# An antibody Fv against a Pediococcus HTH domain-containing protein

The target was an HTH domain-containing protein from Pediococcus.

Target sequence: MYKTDLLEKNQQNLFKILEILYLDGNPVTKQSLTKKLKISPATLKRYLEDLNEDVQPLVDENKVEIKIEANTASFKNTQKLCT

Starting Fv, with heavy chain (HC) and light chain (LC) each numbered sequentially: VH: DVQLQESGPSLVKPSQTLSLTCSVTGDSSGLLLWSWIRKFPGNRLEYMGYVFINGNTYYNPSLKSRISITRDTSKNQYYLDLNSVTTEDTATYYCANIFSGYWGQGTLVTVSA VL: DIVLTQSPATLSVTPGNSVSLSCRASQSVDTDLHWYQQKSHESPRLLIKYASTLVSGIPSRFSGSGSGTDFTLSINSVETEDFGMYFCQQSDNFPPTFGGGTKLEIK

Folding the sequences together gives this model.
């Protein structure tokens, strides 16, 4: 129960982070993410690092860029810049 | 412009596995998560689950023992398998990127003896 | 799961008049409530995100309001192209859930 519940919570939070990045538009503030998800800044940092690692194949192909700045996070589609 | 198209059989017998393919064409770069959603007779919609670009999945608990969502990134295709179907699984099945609002046209699957 | 209850089930309106569609959540979803339109034989189309933000390309006669448990989609001066089904969808908690829909039809 404990391990499975933690994994499901992490997946719910990652799903919600992706939704916010897509729907709220980019960039969004890290403060707004921590408040909306009701998580600590340290937890958010870990989720953003995991997300960045998960999309790294697309970044390596110049298809997606995740831009993490001091106070903001965003997705950037770089397909239009490849030619 | 992203286009999603569901394909697969329109008739499945009870106890069999319902298998559908979602083919994605057009500019799908930056779309990291693909979902399956179904609409029952009477217009009730149910979110079934997703596959993320890294292969990880998360399923509606109501379907957890019966559902599998997989991907083939080289073909840009996403697959739904639903095991042990009953007539209650008769629905129109959509693939979607729910975050961007891109949905396929839907495919009606009837489960009938 | 969070239950979304839409009312009325069917709303008959003469083009040019305005309508409001209700969505009530079984628990607070904050502003994580979205509105879709689905016309016959078409895919759902996202109209309003986060309760009140109009999606790019959607006519300004559509608007949304509410937070917590009570939400409203408003259509000012309904046009003939607006007839169809309208669904609310929450994303506050997994799984996302949908309302039962409101059918907007010509009076």

Every structure and binding effect described here is a computational prediction, not a measurement.

## The heavy-chain loops and the target's charged residues

The binder bearing HC Ile53Phe/Tyr58Arg was predicted to underperform the starting Fv, which remained the template. HC Ile53 had packed against target Leu58, while HC Tyr58 lay against target Glu8, Gln11 and Gln12, hydrogen bonding to the last. The mutant could not be placed reliably, so neither mutation could be singled out.

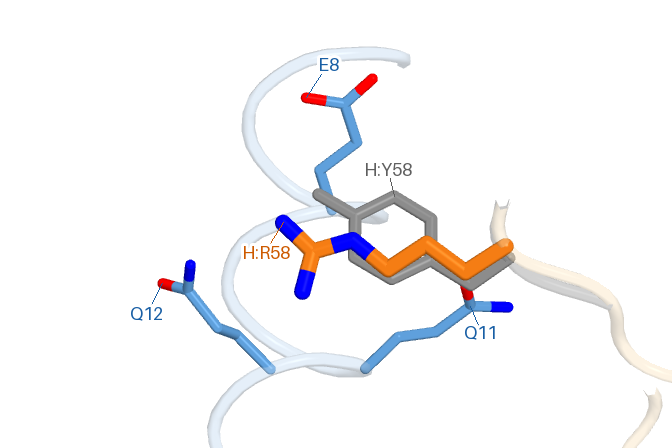
HC Tyr58Arg beside target Glu8, Gln11 and Gln12, with the old side chain gray, the new one orange and target residues blue. In every panel, a dashed line is a polar contact in that particular model; the text counts only contacts that most of the models share.

In the HC Ser29Ala/LC Asp32Met mutant, predicted binding was about as strong as in the template, which was kept. HC Ala29 packed against target Lys63, which serine had only grazed. LC Met32 gave up the aspartate's salt bridges to target Lys16 and Lys36 for glancing contacts. Either those bridges mattered little or the two changes offset each other.

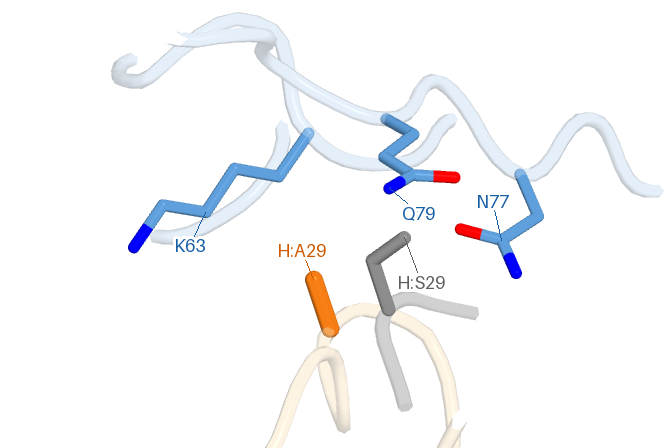
HC Ser29Ala with target Lys63, Asn77 and Gln79.

Against the template, HC Asp27Gln/LC Ser91Tyr had the predicted advantage and took its place. HC Gln27 reached target Thr83. LC Tyr91 traded the serine's hydrogen bond to target Glu19 for packing against Glu19 and Phe15, and HC Ile98 also met that phenylalanine. The added packing may have outweighed the costs, including LC Asp32 now lying near the like-charged target Glu19.

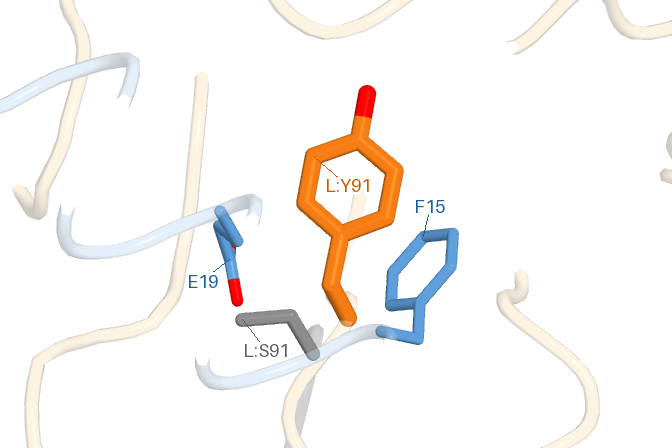
LC Ser91Tyr with target Phe15 and Glu19.

HC Gly30Val/Phe52His with LC Tyr50Leu was predicted to destabilize the complex severely and was dropped. HC Gly30 had skirted target Tyr22, Val64, Phe75 and Asn77. HC Phe52 had packed on target Leu18, Leu51 and Asp54, and LC Tyr50 on target Glu19, Ile20 and Leu23. No dependable pose emerged, but crowding at the glycine or poorer coverage of nonpolar surface could have been responsible.

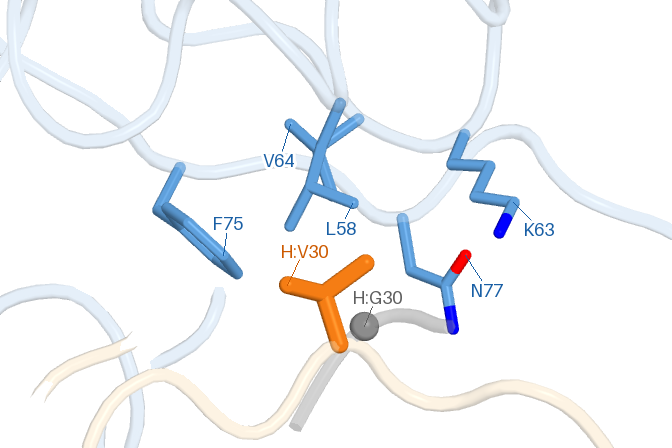
HC Gly30Val with target Leu58, Lys63, Val64, Phe75 and Asn77.

The model suggested that HC Gln27Leu/LC Asp32His left affinity lower than before, so the template stayed. The mutations replaced the glutamine touching target Thr83 and removed the negative charge near target Glu19. That might have relieved repulsion, but the mutant's position was too uncertain to explain the loss.

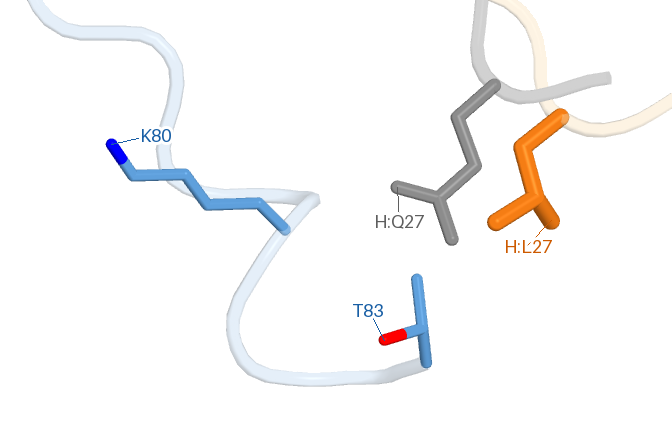
HC Gln27Leu, with the mutant laid onto the template's pose, near target Lys80 and Thr83.

## Around the target's Gln12 and Phe15

The binder bearing HC Leu31Tyr/Tyr58Asn and LC Tyr91Phe fell short of the template in the prediction and was set aside. HC Tyr31 packed more fully than leucine on target Tyr22, HC Asn58 brushed target Gln11 as tyrosine had, and LC Phe91 kept the packing on target Phe15 and Glu19. Elsewhere, HC Ile98 left target Phe15 and LC Phe94 lost its backbone hydrogen bond to target Gln12. Other contacts formed, however, leaving no clear cause.

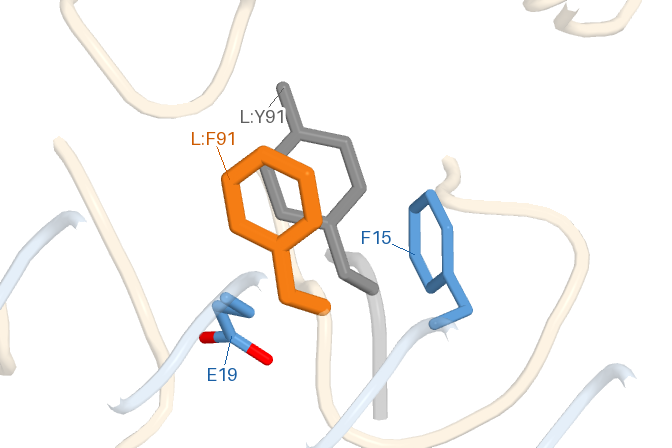
LC Tyr91Phe with target Phe15 and Glu19.

In the HC Asn54Leu/Thr57Val and LC Phe94Trp mutant, computed binding was far weaker, and the template was retained. HC Asn54 had hydrogen bonded to target Asp54, the HC Thr57 backbone to target Gln11, and LC Phe94 had rested on target Gln12 and Phe15. Leucine cannot supply the asparagine's bond, and tryptophan may have been too bulky, though without a trustworthy pose both explanations remained conjecture.

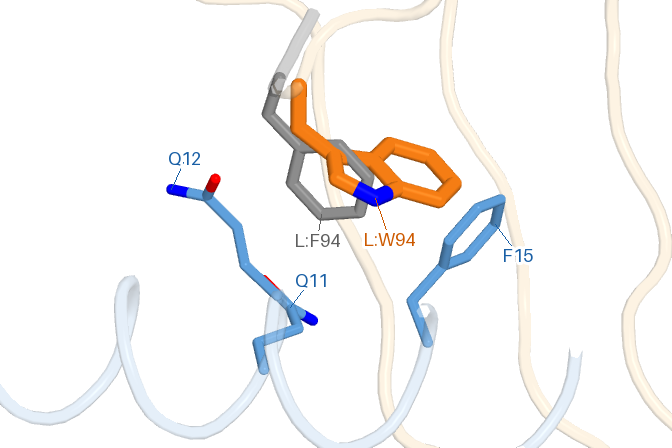
LC Phe94Trp, with the mutant laid onto the template's pose, beside target Gln11, Gln12 and Phe15.

Comparing HC Leu32Val/Ile53Val and LC Pro96Leu with the template gave the predicted advantage to the mutant, which was carried forward. At HC 32, packing shifted from target Val55 and Phe75 to Leu18, while HC Val53 kept target Leu58 and picked up Val55. LC Leu96 reached target Phe15, where proline had made no steady contact, and LC Asp32 regained its bridges to target Lys16 and Lys36. The smaller valines and longer leucine perhaps fitted this nonpolar surface better together.

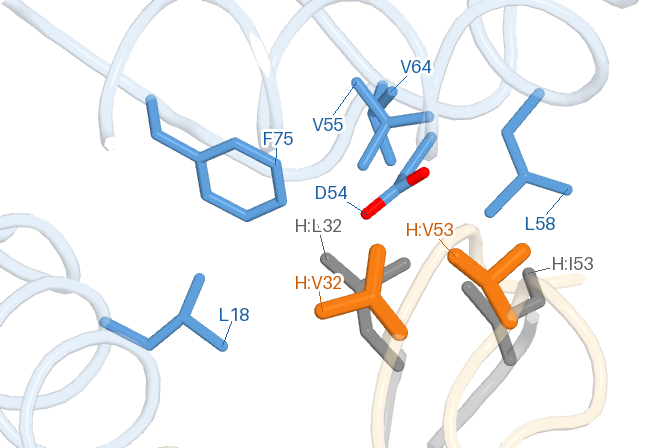
HC Leu32Val/Ile53Val with target Leu18, Asp54, Val55, Leu58, Val64 and Phe75.

LC Asp92Trp left the modelled stability of the complex about unchanged and was not adopted. The salt bridge to target Lys16 disappeared, but the backbone hydrogen bond to it survived, and LC Asp30 gained a bridge to target Lys36. The charge at LC 92 therefore seemed dispensable.

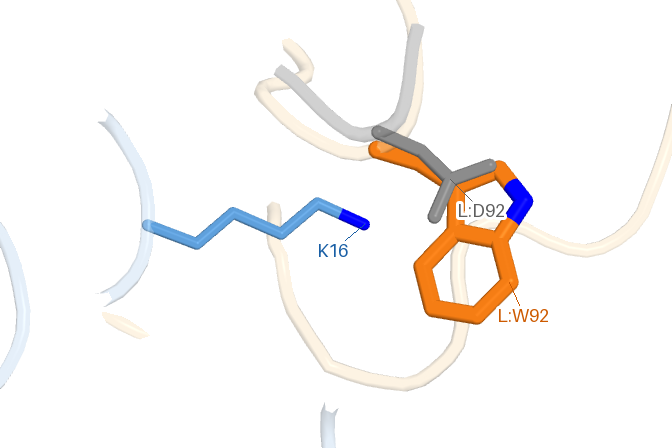
LC Asp92Trp with target Lys16.

The model indicated that LC Phe94Met lowered affinity, and the template stood. Phenylalanine had spanned target Glu8, Gln11, Gln12 and Phe15, with a backbone hydrogen bond to Gln12. Methionine kept only the packing on Gln12 and Phe15. As a lone mutation, it suggested that a broad, rigid ring covered this stretch of helix better than a flexible chain.

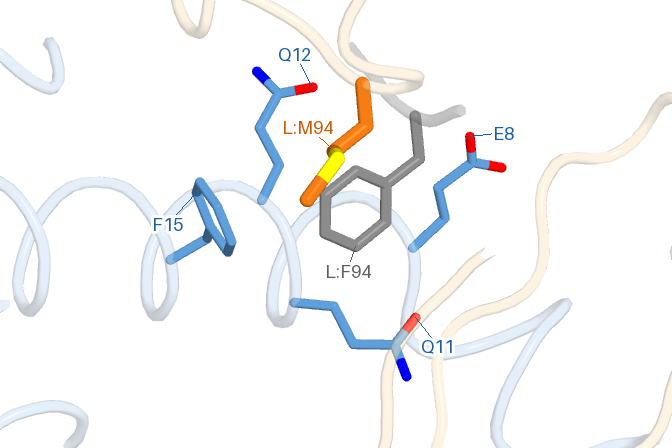
LC Phe94Met with target Glu8, Gln11, Gln12 and Phe15.

## The HC rim and the target's Glu19 and Tyr22

The binder bearing HC Gly26Thr was predicted to outperform the template and replaced it. Neither residue touched the target steadily, although LC Tyr50 gained packing on target Glu19. Threonine may have restrained the loop, but the contacts did not establish a reason.

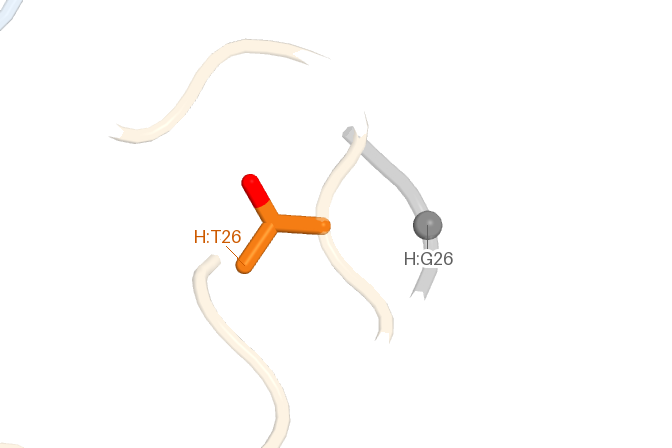
HC Gly26Thr, with the old binder laid onto the new pose and no target residue close enough to draw.

In the HC Ser29Gln/Ser100Asp and LC Tyr50Thr mutant, predicted binding was stronger, making it the next template. HC Gln29 packed on target Lys63 and HC Asp100 on target Tyr22, where the serines had made only fleeting contact. LC Thr50 lost the tyrosine's packing on target Glu19, Ile20 and Leu23, along with its hydrogen bonds to the target backbone. The HC gains plausibly covered that loss.

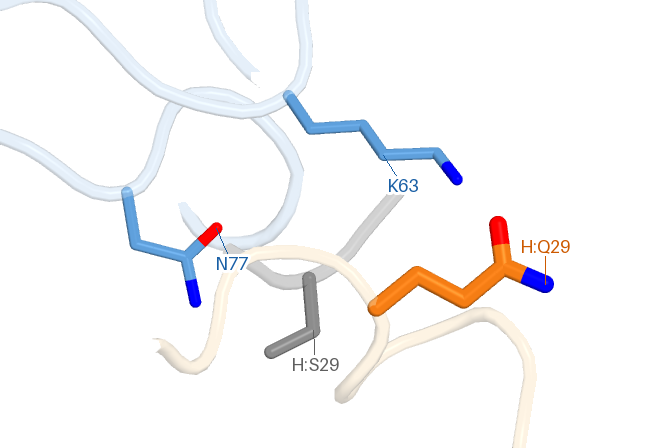
HC Ser29Gln with target Lys63 and Asn77.

Set against the template, HC Leu31Met with LC Thr50Tyr/Tyr91Ser held the predicted advantage and was adopted. Both LC mutations restored starting residues. LC Tyr50 again packed on target Glu19, Ile20 and Leu23 and hydrogen bonded to Glu19 and the Ile20 backbone, while LC Ser91 exchanged packing for its own bond to Glu19. HC Met31, like leucine, only skimmed the target. Hydroxyls around the carboxylate offered a likely explanation, though no mutation was isolated.

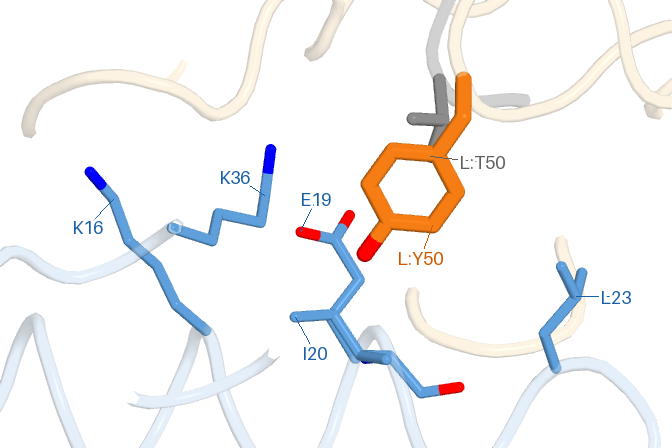
LC Thr50Tyr with target Lys16, Glu19, Ile20, Leu23 and Lys36.

HC Gln27Asp/Phe99Leu with LC Asp92Tyr made little difference to predicted stability, so the template was kept. HC 27 stayed peripheral, and HC Leu99 preserved the phenylalanine's packing on target Phe15, Leu18, Glu19 and Tyr22. LC Tyr92, like tryptophan earlier, lost the salt bridge to target Lys16 but kept the backbone bond.

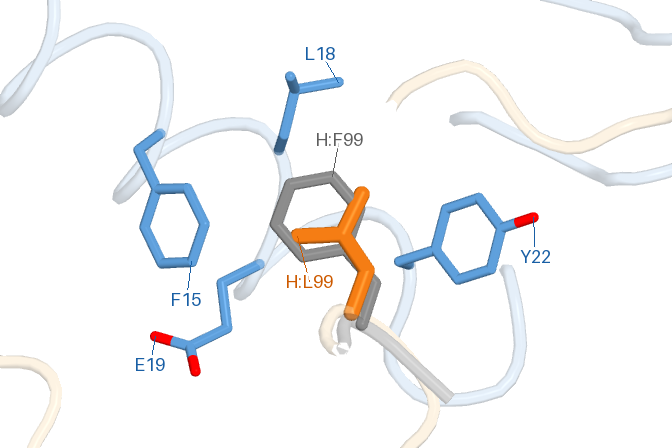
HC Phe99Leu with target Phe15, Leu18, Glu19 and Tyr22.

The model suggested that HC Tyr50Asn/Phe99Leu with LC Phe94Ile reduced affinity, and it was not carried forward. HC Leu99 again held its contacts, but HC Asn50 lost the tyrosine's packing on target Phe15, and LC Ile94 no longer reached target Phe15 or Glu8. Stripping two rings away from that phenylalanine was the likelier cause.

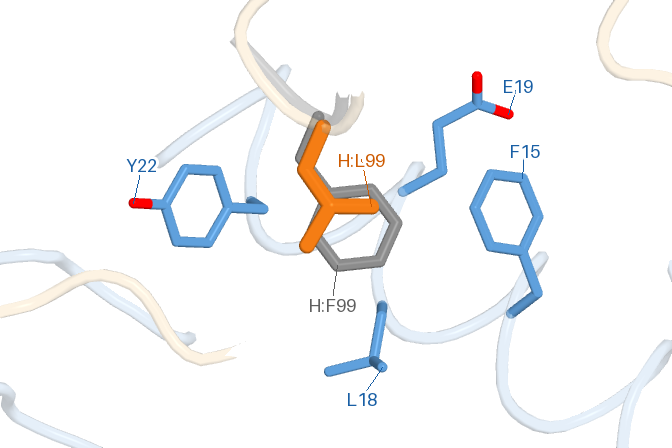
HC Phe99Leu with target Phe15, Leu18, Glu19 and Tyr22.

## What the target wants from a binder

The best design was the template adopted with HC Leu31Met, predicted to bind far better than the starting Fv and with a confidently modelled interface. It carried HC Gly26Thr/Asp27Gln/Ser29Gln/Leu31Met/Leu32Val/Ile53Val/Ser100Asp and LC Pro96Leu.

Final sequence: VH: DVQLQESGPSLVKPSQTLSLTCSVTTQSQGMVLWSWIRKFPGNRLEYMGYVFVNGNTYYNPSLKSRISITRDTSKNQYYLDLNSVTTEDTATYYCANIFDGYWGQGTLVTVSA VL: DIVLTQSPATLSVTPGNSVSLSCRASQSVDTDLHWYQQKSHESPRLLIKYASTLVSGIPSRFSGSGSGTDFTLSINSVETEDFGMYFCQQSDNFPLTFGGGTKLEIK

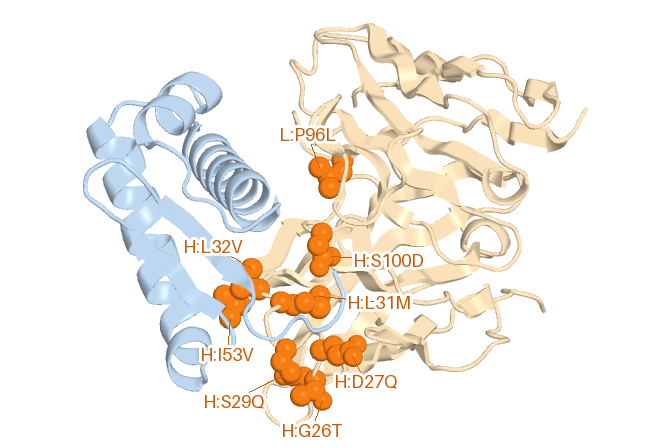
The final complex, with the target pale blue, the binder pale orange and side chains differing from the start as orange spheres.

The predictions favored a nonpolar enclosure for target Phe15, built from HC Leu33, Tyr50, Ile98 and Phe99 and LC Phe94 and Leu96. Phenylalanine was preferred at LC 94, whereas leucine appeared tolerable at HC 99. Beside this core, HC Val32, Phe52 and Val53 covered the patch formed by target Leu18, Leu58 and Phe75.

They also favored polar partners for the target's acids: LC His34, Lys49, Tyr50 and Ser91 for Glu19, and HC Asn54 for Asp54. Target Tyr22 took hydrogen bonds from HC Asn97 and the HC Gly30 backbone. At the rim, HC Gln29 and Asp100 paired with target Lys63 and Lys80, while the salt bridge to target Lys16 looked optional.

The clearest thing to avoid was replacing LC Phe94. Bulk at HC Gly30, or loss of HC Tyr50, Phe52, Asn54 or Tyr58, also accompanied weaker predicted binding, though only in combination with other mutations.